Q: What is the target?

A: A cysteine desulfurase from Spirochaetota, possibly just one domain of it. Enzymes of this family remove sulfur from cysteine.

Q: And where is the site?

A: It spans helices, loops and a little strand, and is rich in charged side chains. A minibinder of 67 residues meets it mainly through its second and third helices. All structures and rankings here are computed, and none has been checked by experiment.

Q: Here is the target sequence: MQTTGYFDHAATTFPSAKALERYRAVALEYWANPSTKYPEGQKSHAYLEAMRASIAKSLNVRPNHIIFTGGATEANDIVFQSLLLRLSPGEVIISGIEHSSIIQQQRALEQAGWKIIMLRAPRGFVNPEDLRKALTPKTRLVSIMSLNNAIGTLQEIPALVRIVREFEKTTGRAIHFHTDATQQLGKLPIDLLSWDVDSASFGAHKFHGPKGVGFLYNTSEGIENLSKGGGQEGGLRGGTENLAGIASMEAALVEALANRKRVTEHVARLNDLFRQTLESHATILTPKEHSSRYIITVSTALPAEVMVRMLIERGFSVSAGSACSSNARAKGVRILEMMEIAPEHRGGAIRISFSDSNTEEETVSLARAINTIAKESP

And here is the starting binder: VDFDNLTPIEAAAFAVLRELEAAPPAEQLPFRDRVWEALDALKAEGNIDSYYYLRDGYRRILSANDR

Predicted complex (target, then binder):
Amino acid sequence: MQTTGYFDHAATTFPSAKALERYRAVALEYWANPSTKYPEGQKSHAYLEAMRASIAKSLNVRPNHIIFTGGATEANDIVFQSLLLRLSPGEVIISGIEHSSIIQQQRALEQAGWKIIMLRAPRGFVNPEDLRKALTPKTRLVSIMSLNNAIGTLQEIPALVRIVREFEKTTGRAIHFHTDATQQLGKLPIDLLSWDVDSASFGAHKFHGPKGVGFLYNTSEGIENLSKGGGQEGGLRGGTENLAGIASMEAALVEALANRKRVTEHVARLNDLFRQTLESHATILTPKEHSSRYIITVSTALPAEVMVRMLIERGFSVSAGSACSSNARAKGVRILEMMEIAPEHRGGAIRISFSDSNTEEETVSLARAINTIAKESP
Amino acid sequence: VDFDNLTPIEAAAFAVLRELEAAPPAEQLPFRDRVWEALDALKAEGNIDSYYYLRDGYRRILSANDR
């Protein structure tokens, strides 16, 4: 599939041909409601459970850990909003660089009496000692995303989890560790068992699956969904299952995992070329080490919105961070402030993100366009 | 998990879980340490089912301690 000039793959990806064909085939063959007892429904139910088992196998986890959702946002909602059903509020630790679907959980939780502790992430990395210092006997949830969507930094999730587990051993009280791993699945290795997280969230459209479907990996019996339904997904996510979307997601996941090493090598070459071609008028914010090669964020003297518009005129699509509303600039500056990025680099940050469909030629052309615009603008 | 044919590692791991469950919270710390040793052993063996059985049981006990 050709995506000439598209460099915003961290926002969404083209669905794979295999995923689209699977969607169509399953929509036609398994159209009956999986919850019904007659043969058509039983056939659909058996297929749904086969998809759950396949995804669980791909991740080396148990099928009952996989909860299908409408996307990563809903997966995050299930985890965070379960706290609203607790008899007594406690404390929640989040990184200050989480996706907006997590950052925006603060208001409702604080209104319900929860204390939110937000960790800074210098250069895009949560300091393990800051996490250790933030833990208290009232801590009930820690949420730290594995791969940051804005700057591409990769957290050492197992090390952060170990800090929490050592604290739990001392207090004897469970703390739920959640990671938003939406940017990592299908691109970088994930080992949920070794990570020892209690939950993780995923969205199919980030790995060439359809929009509107994702899943929550969850091992905790203490999660309860505010939104009740007819008992679907073990009671954690109500509503008739999107079986065609789930099957499409499974096909995309299997394909992405099969191609992961080859695609990562290609994307790494693109990343290296991009970094080598950029000139001093652009400052690279994404560290070279401990980051995804799929994401690179750079800053220039131009406001991000201006740079993005000028790149559109040259046939390139990139992101100005969270530039989707009147608050987009404030959100982007706030995330970069939590990363302790120098103030002069916060207003001009743009994100470039790669996939297998990008070429070396267009990657060099993009970097040269950025150089030209940055040098010729005040 | 095949409870009728436990390996020595599984048998030791599940025995620790039973001791932890029987102990009052104030006396649980030495058993919590032993659970973590057993989890590491099951993971090293590649025994996913027994690993999650032990982990889930352990975490259930910790959650109950909040009461």

What comes of W36F+K43R, both in helix 2?

A: This variant is superior by the score and becomes the template. Trp36 lay against the target's Arg165 and Lys169; the smaller Phe36 keeps both and also reaches Arg162 and Glu166. Their long side chains offer carbon stems on which a ring can rest. Arg43 retains the lysine's contact with target Leu193 and adds Ser194, though it sits near the like charge of Arg162. The binder's Asp40 also gains a salt bridge to Arg162. Either substitution could account for the improvement.

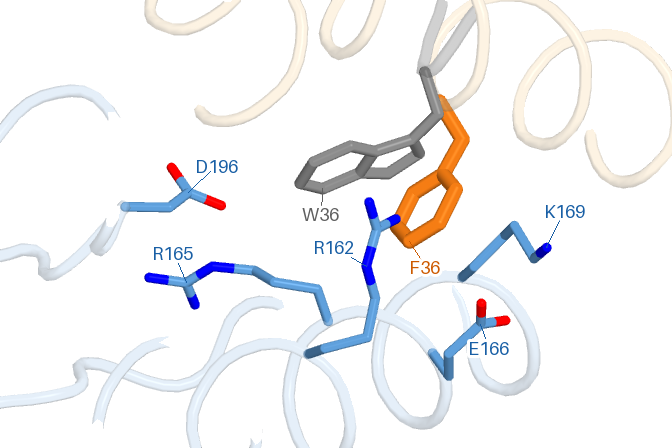
W36F, with the old side chain in gray, the new one in orange, and target residues including Arg162, Arg165, Glu166 and Lys169 in blue. Dashes in these pictures mark polar contacts in a single prediction; a bond that most other predictions lack is treated as absent in the text.

Q: How does D33A+R60L fare?

A: It is far inferior by the score, and no reliable complex is predicted. In the template, Asp33 in helix 2 pairs with the target's Lys169, and Arg60 in helix 3 with its Glu221. Alanine and leucine can form neither salt bridge, which may explain the result, though the two losses cannot be separated.

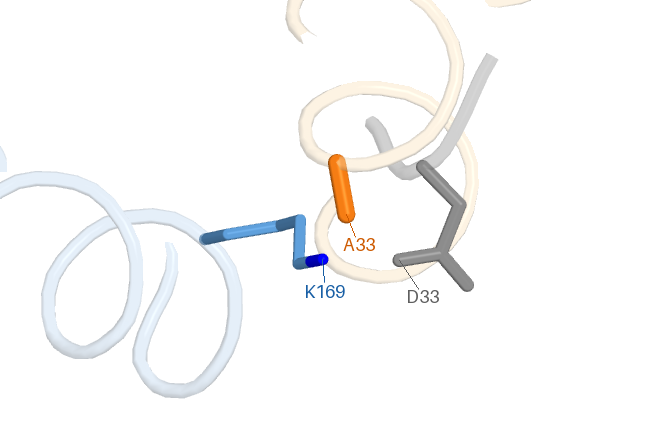
D33A beside target Lys169, with the variant overlaid on the template's pose.

Q: What about L29F+R43N+Y51D?

A: Far inferior by the score, with the binder's placement left uncertain. Leu29 in helix 2 only grazes the target's Lys169 and Thr170. Arg43 and, in helix 3, Tyr51 both rest on target Leu193, and the tyrosine hydrogen-bonds to Asp196. Shorter polar side chains would probably uncover that leucine, and Asp51 would bring negative charge near Asp196.

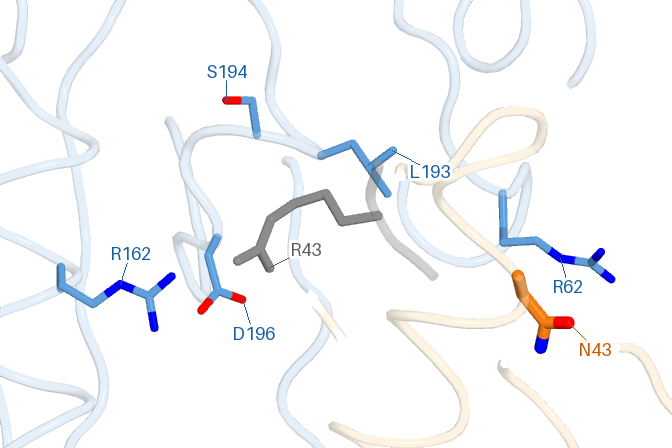
R43N overlaid on the template's pose, near target Arg162, Leu193, Ser194 and Asp196.

Q: And Y58K+R60N, in helix 3?

A: The pair proves far inferior by the score and yields no trustworthy pose. Tyr58 hardly contacts the target's Lys169, but a lysine there could repel it. Asn60 lacks the charge to pair with target Glu221. Both replacements of Arg60 accompany a large drop, suggesting that its salt bridge matters, although neither comes alone.

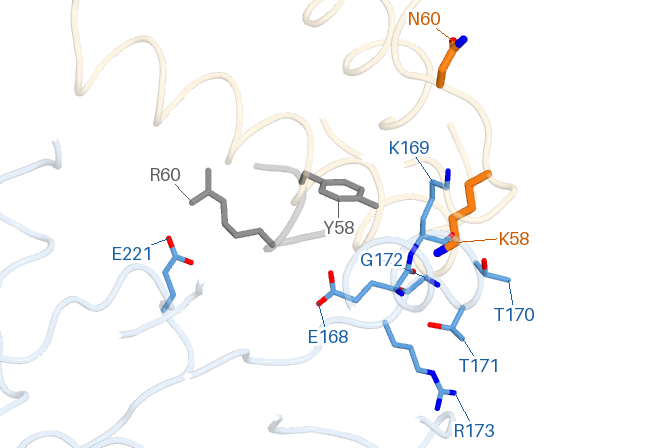
R60N and Y58K overlaid on the template's pose, with target Glu221 and the stretch from Glu168 to Arg173.

Q: What does R43K+D66V do?

A: By the score it is inferior, so the template stands. Lys43 touches only the target's Leu193, giving up Ser194, and the binder's Asp40 loses its bridge to Arg162. In the binder's terminal loop, Asp66 paired with target Arg140 and Arg173; valine lies against both but cannot balance their charge. A new backbone hydrogen bond from binder Leu62 to target Ala174 apparently does not compensate.

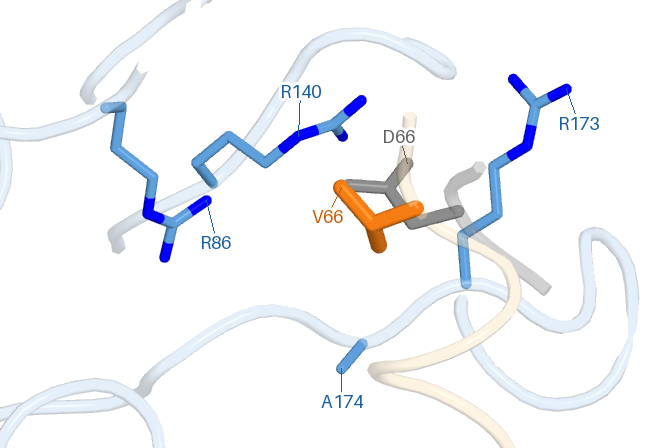
D66V among target Arg86, Arg140, Arg173 and Ala174.

Q: How does D40G+D49E+L62V compare?

A: It ranks as inferior by the score. Gly40 in helix 2 forfeits the salt bridge to target Arg162. Glu49 in helix 3 keeps the aspartate's charge but not its bridge to target Arg62, so reach seems to count too. Further along that helix, the binder's Leu62 nestled against Glu168, Gly172, Arg173 and Ala174, whereas the shorter valine meets only Gly172. A few contacts appear elsewhere, but each substitution removes something, and any could be responsible.

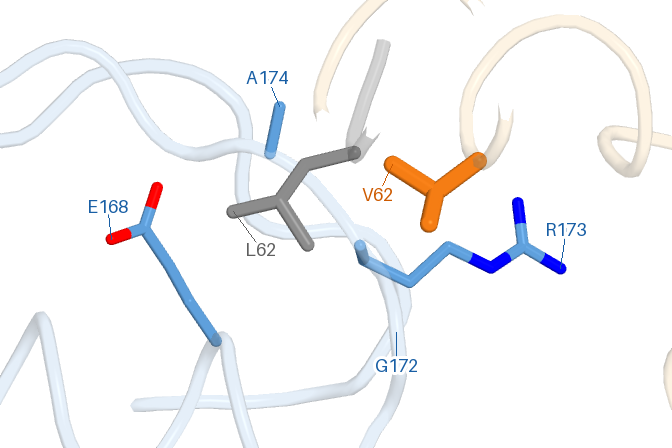
L62V next to target Glu168, Gly172, Arg173 and Ala174.

Q: What happens with R32T+F36S in helix 2?

A: The result is inferior by the score. Arg32 hydrogen-bonded to the backbone of the target's Lys169 and Thr170 and lay against Lys169 and Gly172; threonine retains only the touch on Lys169. Ser36 makes no lasting contact where the phenylalanine covered a broad patch, and the binder's Asp40 again parts from target Arg162. Small side chains seem unable to span the gap here.

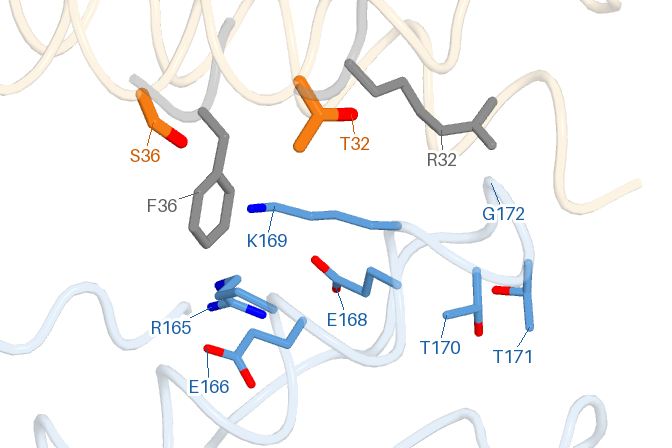
R32T and F36S facing target Arg165, Glu166 and the stretch from Glu168 to Gly172.

Q: And L29R+D33L+R43L, in the same helix?

A: That combination is far inferior by the score, and the prediction settles on no dependable arrangement. Leu33 cannot form the aspartate's salt bridge with target Lys169, while Arg29 would add positive charge near that lysine. Leu43 might suit the target's Leu193, but it lacks the arginine's length and polar tip near Ser194. The individual effects are unresolved.

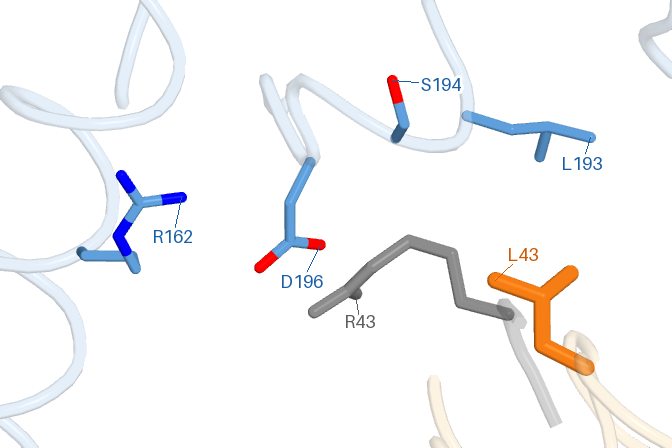
R43L overlaid on the template's pose, with target Arg162, Leu193, Ser194 and Asp196.

Q: What of R32Y+D33H?

A: It comes out far inferior by the score. Tyr32 still leans on the target's Lys169 but loses the backbone hydrogen bonds and the contact with Gly172. His33 offers Lys169 a hydrogen bond in place of a salt bridge. Further along helix 2, Phe36 slips off target Arg162 and Glu166, and Asp40 loses its bridge, so the disturbance appears to spread.

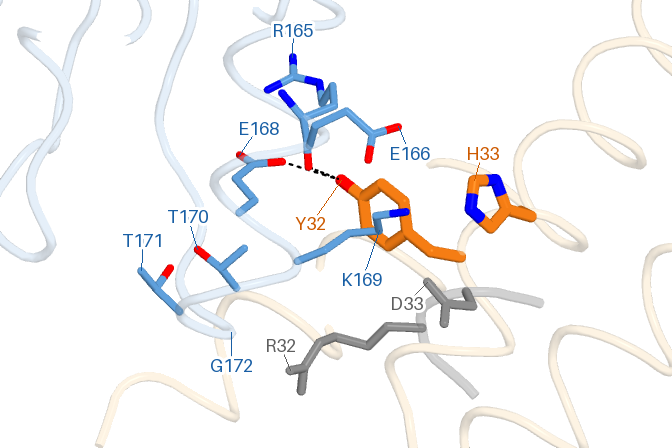
R32Y and D33H near target Arg165, Glu166, Lys169, Thr170 and Gly172.

Q: How does A26E+Y51W+S63R turn out?

A: Superior by the score, and it takes over as the template. In helix 3, Ser63 only brushed the target's Ala174, whereas Arg63 reaches Glu221 and forms a salt bridge, joining the binder's Arg60. Trp51 lays its larger ring against target Asp196 in place of the tyrosine's hydrogen bond. Position 26 in helix 2 has no stable target contact before or after, and binder residues 43 and 48 shed some contacts. The new charge pair is a plausible cause, but it is not isolated.

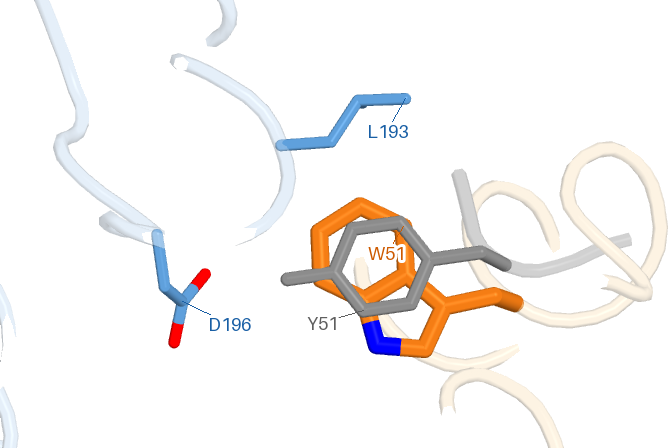
Y51W beside target Leu193 and Asp196.

Q: What about D33P+Y58R?

A: By the score this variant is far inferior, and its position on the target cannot be trusted. Proline removes Asp33's salt bridge to target Lys169 and tends to break helices. Arg58 would put positive charge where the tyrosine skims that same lysine, much as Lys58 would.

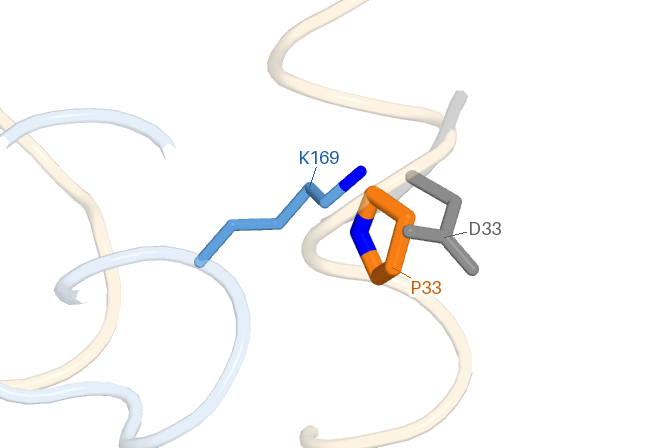
D33P and target Lys169, with the variant overlaid on the template's pose.

Q: And D33E+A41R, both in helix 2?

A: This one is superior by the score and is carried forward as the template. Glu33 still rests against the target's Lys169, but without the aspartate's salt bridge. Position 41 makes no consistent target contact as alanine or arginine, and the binder's Arg63 adds a contact with Gly222. These contacts do not readily explain the gain. Glutamate and arginine both suit helices, and an acid near Lys169 may help even without a direct bridge.

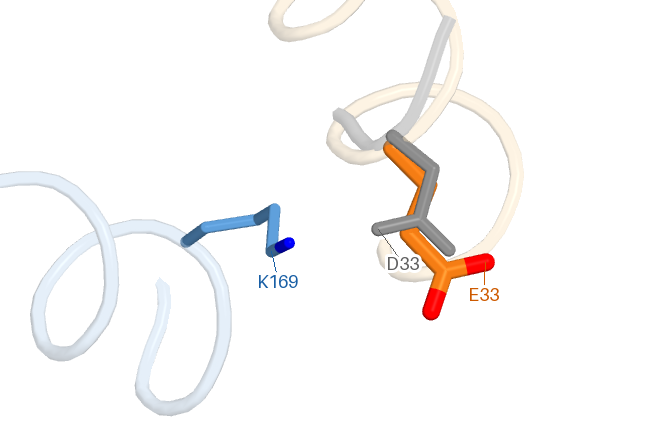
D33E next to target Lys169.

Q: What is the result of R32F+F36Q+D40E?

A: It is far inferior by the score. Phe32 keeps contact with the target's Lys169 and Gly172, but its ring cannot donate the arginine's hydrogen bonds to the backbone. Gln36 touches only Lys169, losing Arg162, Arg165 and Glu166, and Glu40 fails to hold the aspartate's bridge to Arg162. The binder's Glu33 does gain a salt bridge with Lys169 and Tyr52 a hydrogen bond to Tyr217, seemingly too little to offset the losses along helix 2.

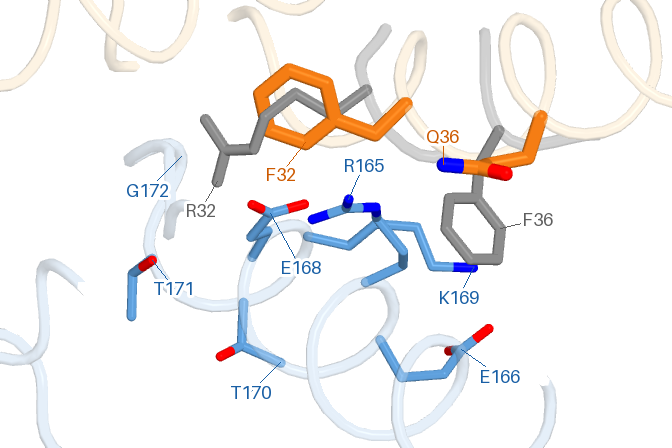
R32F and F36Q opposite target Arg165, Glu166, Lys169, Thr170 and Gly172.

Q: Which design is best overall?

A: The template carrying W36F+K43R, A26E+Y51W+S63R and D33E+A41R. It is far superior to the start by the score, and its interface is predicted with confidence.

Its sequence is: VDFDNLTPIEAAAFAVLRELEAAPPEEQLPFRERVFEALDRLRAEGNIDSWYYLRDGYRRILRANDR

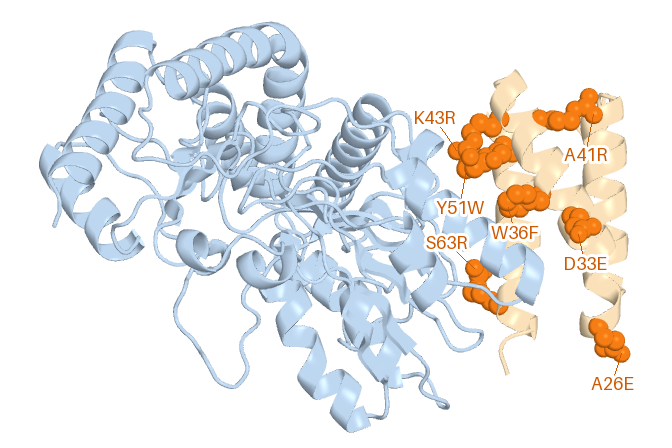
The whole final complex, with the target pale blue, the binder pale orange, and side chains that differ from the start as orange spheres.

Q: What does this target want from a binder?

A: On helix 2, the predictions favor Arg32 to hydrogen-bond with the target backbone at Lys169 and Thr170, an acid at 33 beside Lys169, and Phe36 across the stems of Arg162, Arg165, Glu166 and Lys169. They also favor the short Asp40 for Arg162, and Arg43, which in the final model hydrogen-bonds to the backbone of Leu193 and Ser194.

On helix 3, they favor Asp49 for target Arg62, aromatic rings at 51 and 52 around Leu193, and Leu62 against the loop from Gly172 to Ala174. The binder's Arg55 and Arg59, never varied, pair with the acidic patch of Glu168, Asp196 and Asp198, while Arg60 and Arg63 share Glu221. Beyond the helix, Asp66 meets target Arg86, Arg140 and Arg173.

The predictions disfavor removing these charges, shrinking the side chains at 36 or 62, putting a ring at 32, and adding positive charge at 29 or 58 near target Lys169. Since the substitutions all come in groups, each preference remains an inference.